This site, on a PqqD family protein from Chitinophagaceae, poses a problem of charge. Its helices and loops are crowded with carboxylates, which are costly to strip of water, yet among them lie nonpolar side chains that favor burial. The binder, a nanobody, must accommodate both.

Target sequence: MSYQFNAKDVLVTQLGEEGVAFNSATNEYFSLNETSYKILKGIENNTPVEDIIQQLEAEYDISTEECSQAVHNIIRTFIEKKLVVEA

Starting nanobody: QVQLQESGGGLVQAGGSLRLSCAASGGFSSFKVIAWFRQAPGKAREFAAGIRSRSGKTDYEDSVKGRFTISRDNAKNTMYLQMNSLKPEDTAVYYCAAASKPIMSTRILEEFIDYWGKGTQVTVSS

In silico complex, binder last:
């Protein structure tokens, strides 16, 4: 499944290694920890999800299965918050 | 229930060395991360050294890097912290710590730890 960043409505601001996303359509702010920020920026930069998973599993020294499950759970939250849409 | 028990703390002169040990009642194989945290007087408990169990990758807080070495002996179910070139600012209660869940972070923070030892006092005199 492919994902696209909601560039129409969403602004991401970097705060060190973390970030904040603002969705102007819903008038909501969302805190992004280090991991969620990296994932959202990857999607904004059109990085395939499989490549995002590989980068994170290497950085955190976790299994592909554990990393994939966590990444997809975070993306599900992004879709629920309308930061990302399924293509 | 897993119990962690530290030993090896004590009083040592600046420049000296100590080796801390931590025994886990069920061994360390079930943990994703094993680590040492320390709490200096009047300060928050902070990460000192850790091992990520999958690869054995080690990580150290900047102020101890090059002086402290974390290791494990799986046959003895024991984790060690070798502390060399000790300084008065290393005075703290040292805690054995473990996380049973994967850590989705480059940092090993207290919030990720779900098993703690009772701590062992290390005092470094000037």

Numbering is sequential along each chain, not by an antibody scheme. Initially, the binder's CDR2 meets the target around Asp61, CDR3 reaches Glu34, Tyr60 and Ile62, and Lys32 in CDR1 pairs with target Glu66.

All structures and mutation effects are inferred from a predictive model, not measured. Each trial mutates the parent sequence, the best design so far, and is compared with it.

## Trial 1

What does R52Y/S105R do across CDR2 and CDR3?

Result: Predicted binding is far weaker, with no reliable pose. Binder Arg52 hydrogen-bonds to the backbone of target Tyr60 and lies against Asp61, while Ser105 bonds to target Glu34. Removing a cation beside Asp61 may be costly, but the mutations cannot be separated.

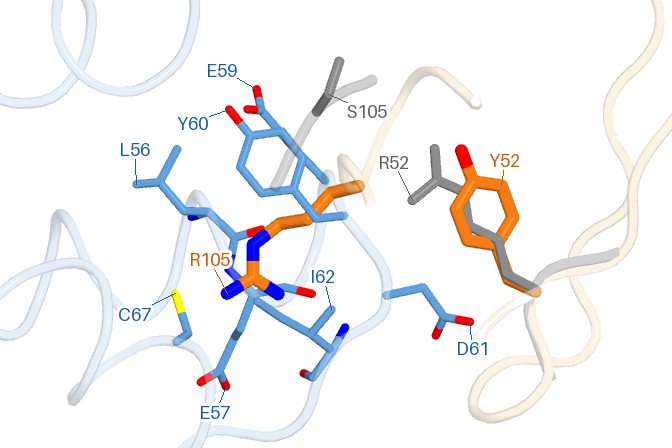
R52Y/S105R overlaid on the parent pose near target Tyr60 and Asp61, with old side chains gray, new ones orange and target residues blue. Each close-up shows one of several predicted models, with close polar atoms joined by dashes; the text counts only contacts that most of the models share.

## Trial 2

Can CDR3's proline move along, as in P102T/I103P?

Result: The pair is predicted to be neutral and is not kept. Binder Thr102 retains target Ile62 but loses Glu66, and position 103 remains peripheral. Binder Thr106 gains contact with target Glu59, perhaps offsetting the loss of Lys32's salt bridge.

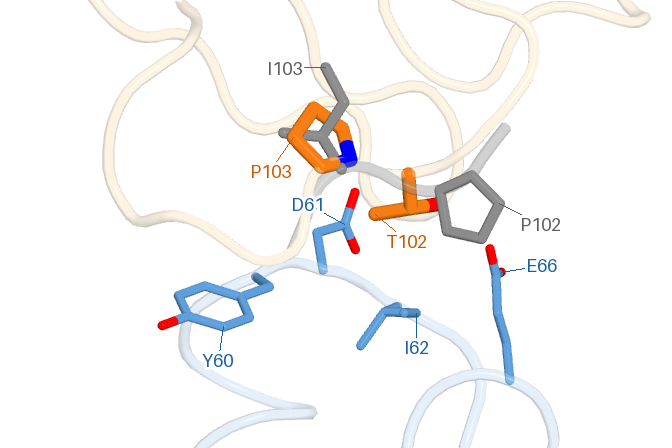
P102T/I103P beside target Tyr60, Ile62 and Glu66.

## Trial 3

How does M104F/S105R fare in CDR3?

Result: It comes out ahead in the prediction and becomes the parent sequence. Binder Phe104 keeps methionine's contacts with target Thr35, Tyr60, Ile62 and Ala70, and adds Glu66. Arg105 trades serine's hydrogen bond for packing against target Asn33 and Glu34, while binder Thr106 gains bonds to target Lys38 and Glu59. A ring plausibly suits the nonpolar patch, though neither mutation is isolated.

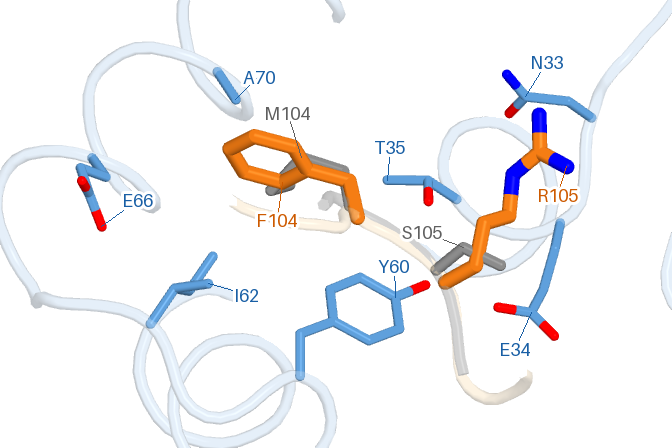
M104F/S105R among target Asn33, Glu34, Tyr60, Ile62 and Ala70.

## Trial 4

What follows from R54T/P102Y?

Result: The variant ranks far worse and cannot be placed confidently. Binder Arg54 spans target Asp61, Ile62 and Ser63, and Pro102 touches Glu66. Threonine lacks arginine's reach and charge, a possible cause that this pairing leaves unproven.

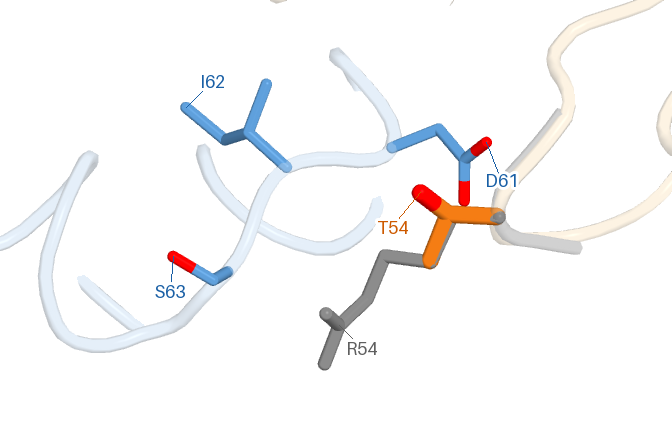
R54T overlaid on the parent pose, near target Asp61, Ile62 and Ser63.

## Trial 5

What if S53K/R105M shifts a positive charge from CDR3 to CDR2?

Result: Predicted binding is weaker. Binder Ser53 only grazes target Asp61, and lysine finds no lasting partner. Met105 keeps target Glu34 but loses Asn33, and binder Thr106 loses its bond to target Lys38. Either mutation could be responsible.

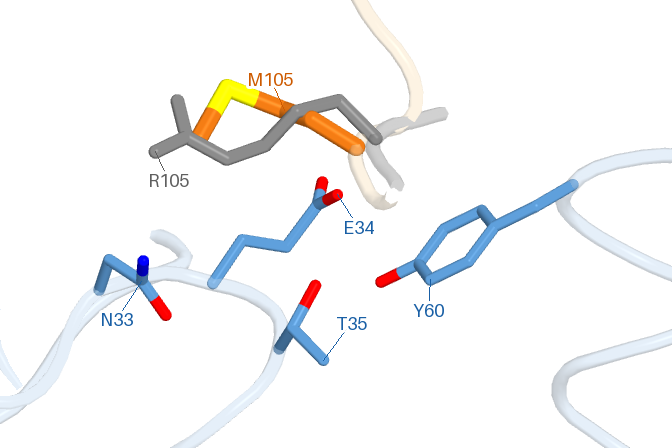
R105M near target Asn33 and Glu34.

## Trial 6

Does swapping cations with K57R matter?

Result: The mutation is predicted to be beneficial and is carried forward. In CDR2, lysine merely brushes target Glu59, whereas arginine hydrogen-bonds to its backbone. The longer reach and broader set of donors probably help, although binder Arg54 loses a backbone bond to target Asp61.

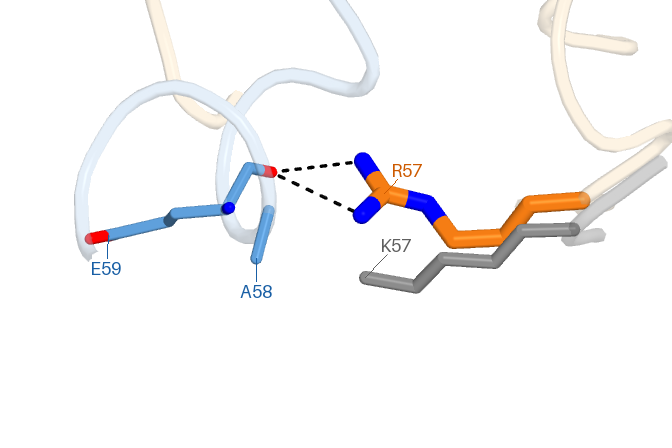
K57R beside target Ala58 and Glu59.

## Trial 7

What does the added bulk of S55T/I113F do?

Result: It comes out behind in the prediction. Binder Thr55 preserves both of serine's hydrogen bonds to target Asp61 and adds packing, while position 113 in CDR3 has no stable target contact before or after. The contacts do not explain the decline.

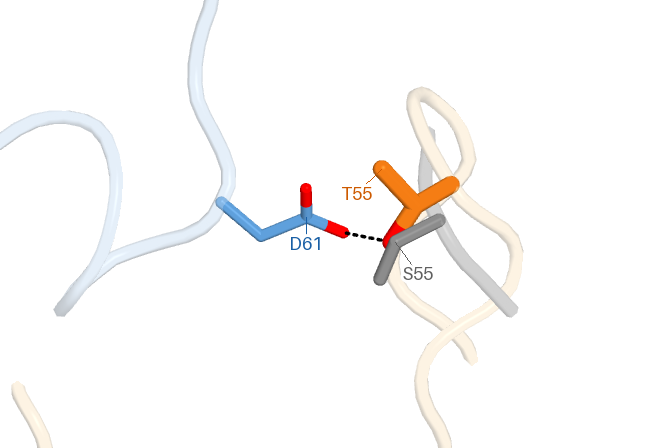
S55T beside target Asp61.

## Trial 8

How does L109S, a polar substitution in CDR3, fare?

Result: By the model, it is more likely to bind, so Ser109 joins the parent sequence. Neither leucine nor serine touches the target consistently. An effect on loop shape is possible, but the contacts offer no explanation.

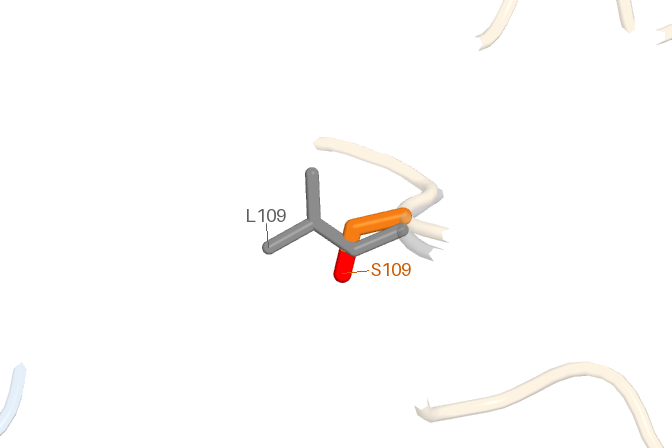
L109S, with no target residue close enough to draw.

## Trial 9

What happens when R52N/R105W replaces two arginines?

Result: Predicted binding is much weaker, and no dependable pose emerges. In the parent sequence, Arg52 holds target Tyr60 and Asp61, while Arg105 touches Asn33 and now bonds to Thr35. Shedding two cations against an acidic surface is a plausible cause.

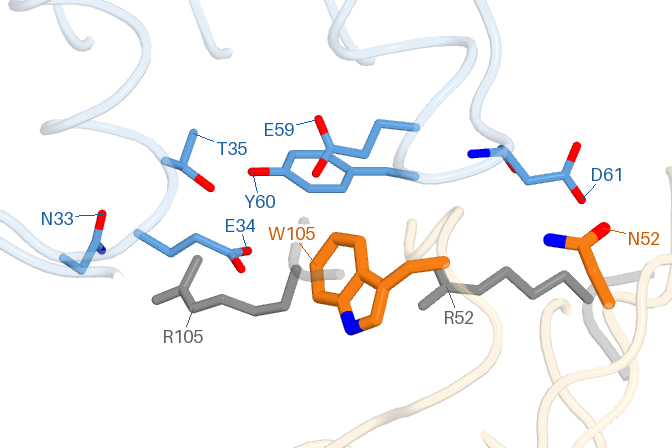
R52N/R105W overlaid on the parent pose, near target Asn33, Thr35, Tyr60 and Asp61.

## Trial 10

What does P102Y/T106S do within CDR3?

Result: It ranks better, and both mutations are kept. Binder Tyr102 adds target Ser63 to proline's contacts with Ile62 and Glu66. Ser106 preserves threonine's bonds to target Glu34 and Glu59, though binder Lys32 loses its salt bridge. Wider coverage by tyrosine may help, and its acceptance here casts suspicion on R54T in trial 4.

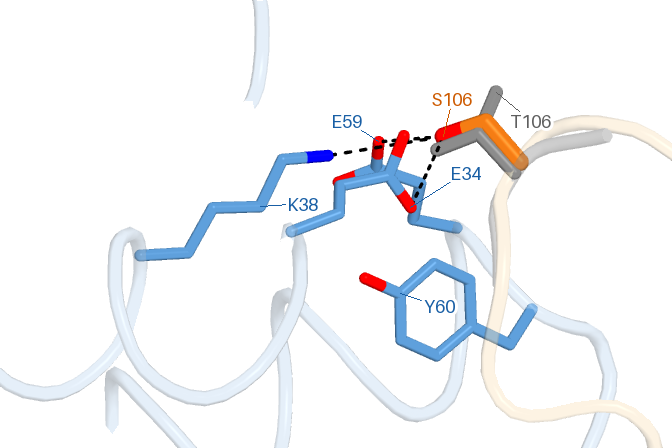
T106S among target Glu34, Lys38 and Glu59.

## Trial 11

What does the polar swap I103T do in CDR3?

Result: It is predicted to be strongly deleterious, leaving no trustworthy pose. Binder Ile103 only skims target Tyr60 and Ile62, so contacts hardly explain this. Since proline was tolerated in trial 2, a nonpolar residue here may support the loop's shape.

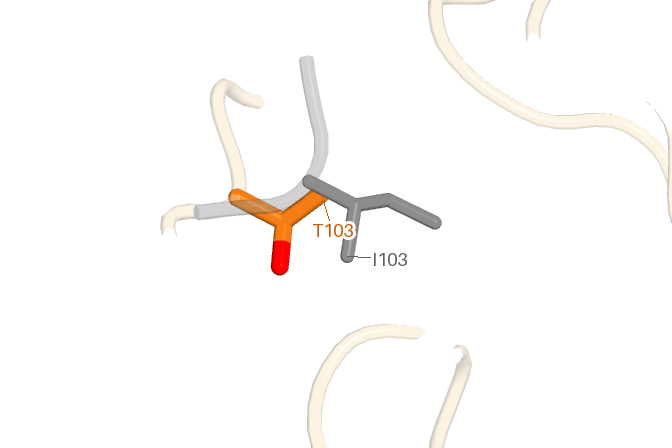
I103T, with no target residue close enough to draw.

## Trial 12

How does the shorter, uncharged R105N compare?

Result: Predicted binding is about the same, and the parent sequence stays. Asparagine gives up arginine's contacts with target Asn33 and Thr35, only brushing Glu34 and Tyr60. Binder Ser106 also loses its bond to target Glu59. Apparently neither these contacts nor this charge is essential.

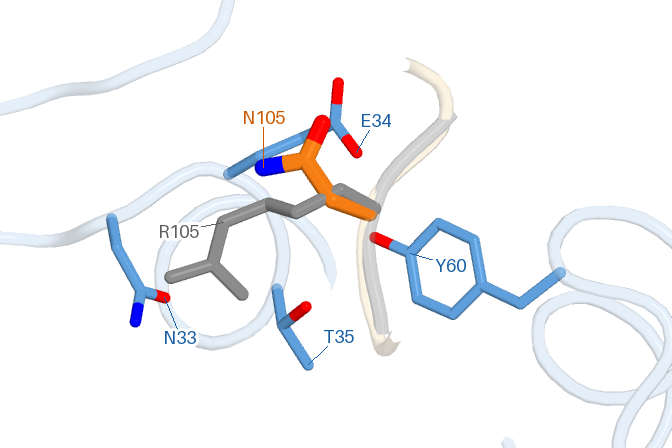
R105N near target Asn33, Glu34, Thr35 and Tyr60.

## Trial 13

What does R54I/S55G do to CDR2?

Result: By the model, it is far less likely to bind, and its placement is uncertain. Binder Arg54 now forms a salt bridge with target Glu57, and Ser55 bonds to Asp61 through both backbone and side chain. The pair removes a charge and a hydroxyl, either of which may matter.

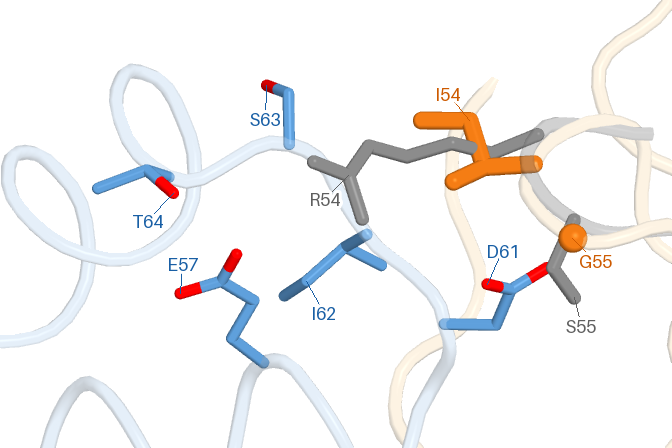
R54I/S55G overlaid on the parent pose, near target Glu57 and Asp61.

## Trial 14

How does a ring introduced by S55F fare?

Result: It comes out far behind in the prediction, without a credible pose. Phenylalanine cannot replace binder Ser55's side-chain hydrogen bond to target Asp61, and probably crowds that carboxylate as well.

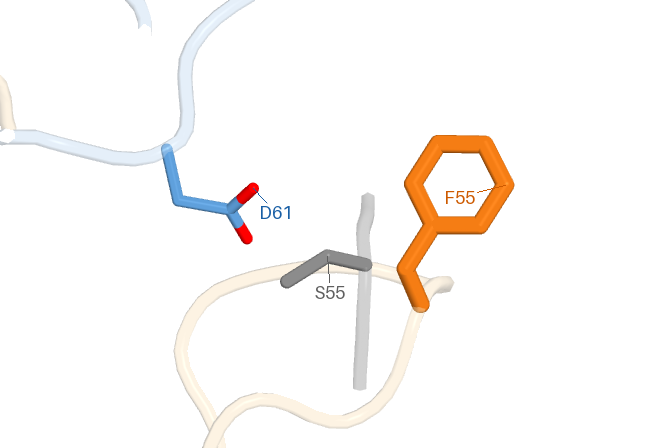
S55F overlaid on the parent pose, beside target Asp61.

## Trial 15

What follows from I103F/F104H in CDR3?

Result: The pair ranks far worse, with no settled pose. Binder Phe104 nestles among target Tyr60, Ile62, Glu66, Cys67 and Ala70, where polar histidine may fit poorly. Replacing the peripheral Ile103 with a ring could also disturb the loop.

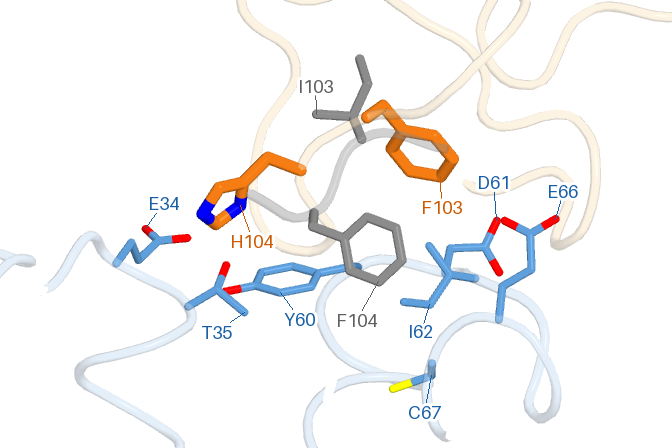
I103F/F104H overlaid on the parent pose, near target Tyr60, Ile62, Glu66 and Cys67.

## Trial 16

What does S30N change in CDR1?

Result: It is predicted to be neutral and is not adopted. Neither serine nor asparagine makes lasting contact with the target, which probably explains why exchanging these polar groups matters little.

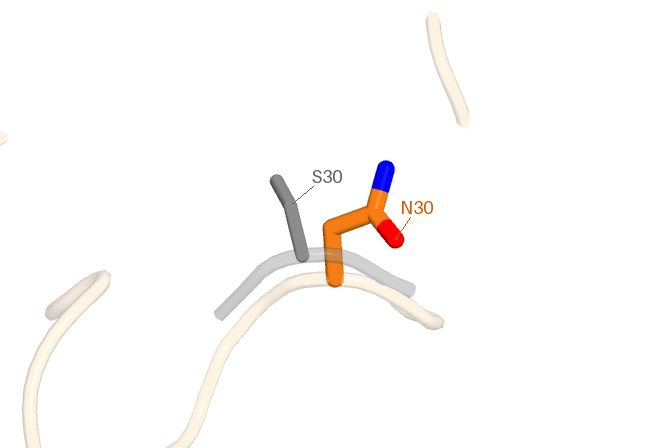
S30N, with no target residue close enough to draw.

## Trial 17

How does R54F/R105N fare?

Result: Predicted binding is far weaker, and no reliable pose is found. Because R105N alone was neutral, R54F is the likely cause. Phenylalanine might cover target Ile62, but it cannot reproduce binder Arg54's salt bridge to target Glu57.

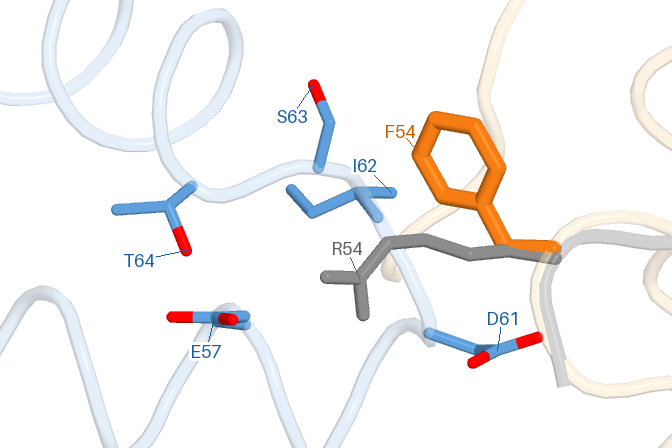
R54F overlaid on the parent pose, near target Glu57, Asp61 and Ile62.

## Trial 18

What does removing a hydroxyl with Y102F do?

Result: The variant ranks worse. Binder Phe102 keeps target Ile62 and Glu66 but loses Ser63. Binder Arg105 and Ser106 lose bonds to target Thr35 and Glu59 respectively, while Arg107 gains a salt bridge to target Glu17. The hydroxyl may help seat CDR3 at this polar edge.

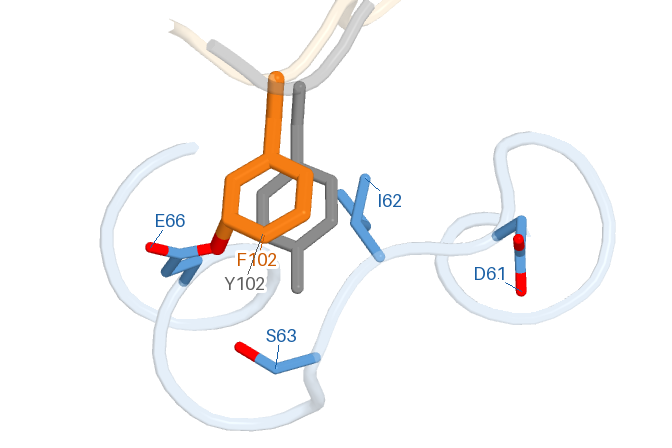
Y102F beside target Ile62, Ser63 and Glu66.

## Trial 19

Do the similar side chains of R52K/F104W make a difference?

Result: The pair is predicted to be strongly deleterious, with no convincing pose. Lysine keeps binder Arg52's charge but may miss its bond to target Tyr60's backbone. Tryptophan may overfill the patch occupied by binder Phe104. Their effects cannot be separated.

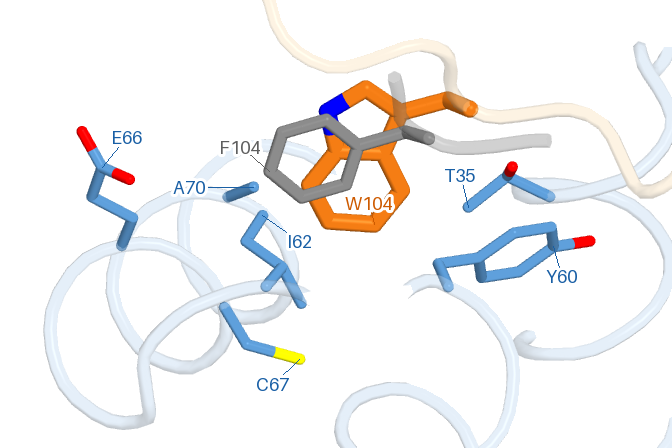
F104W among target Tyr60, Ile62, Cys67 and Ala70.

## What this target wants

The best design comes from trial 10 and carries K57R/P102Y/M104F/S105R/T106S/L109S. It ranks far better than the start, and its interface is predicted with confidence.

Final nanobody: QVQLQESGGGLVQAGGSLRLSCAASGGFSSFKVIAWFRQAPGKAREFAAGIRSRSGRTDYEDSVKGRFTISRDNAKNTMYLQMNSLKPEDTAVYYCAAASKYIFRSRISEEFIDYWGKGTQVTVSS

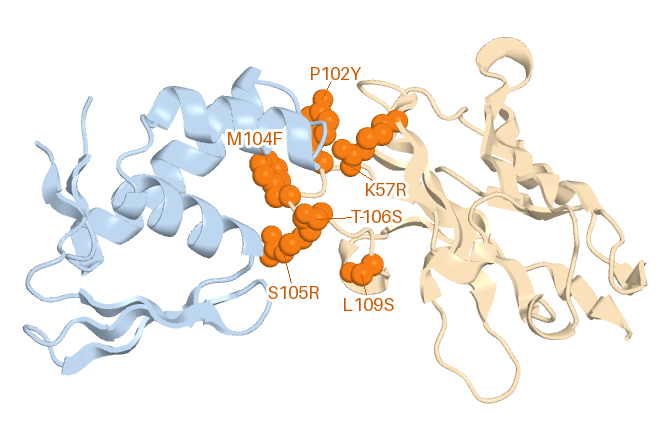
The final complex, with the target pale blue, the binder pale orange and mutated side chains as orange spheres.

In CDR2, the predictions favor long cations and a small hydrogen-bonding residue. Binder Arg52 and Arg57 bond to the target backbone from Ala58 to Tyr60, Arg54 pairs with target Glu57, and Ser55 holds target Asp61.

In CDR3, they favor Phe104 on the target's Tyr60, Ile62 and Ala70 patch, Tyr102 reaching target Ser63, and a hydroxyl at 106 for target Glu34 and Glu59. Position 105 accepts arginine or asparagine. Ile103 and Ser109 are favored despite little or no direct contact.

The predictions argue against a bulky ring at 55, threonine at 103 and removing Tyr102's hydroxyl. They also discourage replacing Arg52 or Arg54, or putting histidine or tryptophan at 104, although that evidence comes only from paired mutations.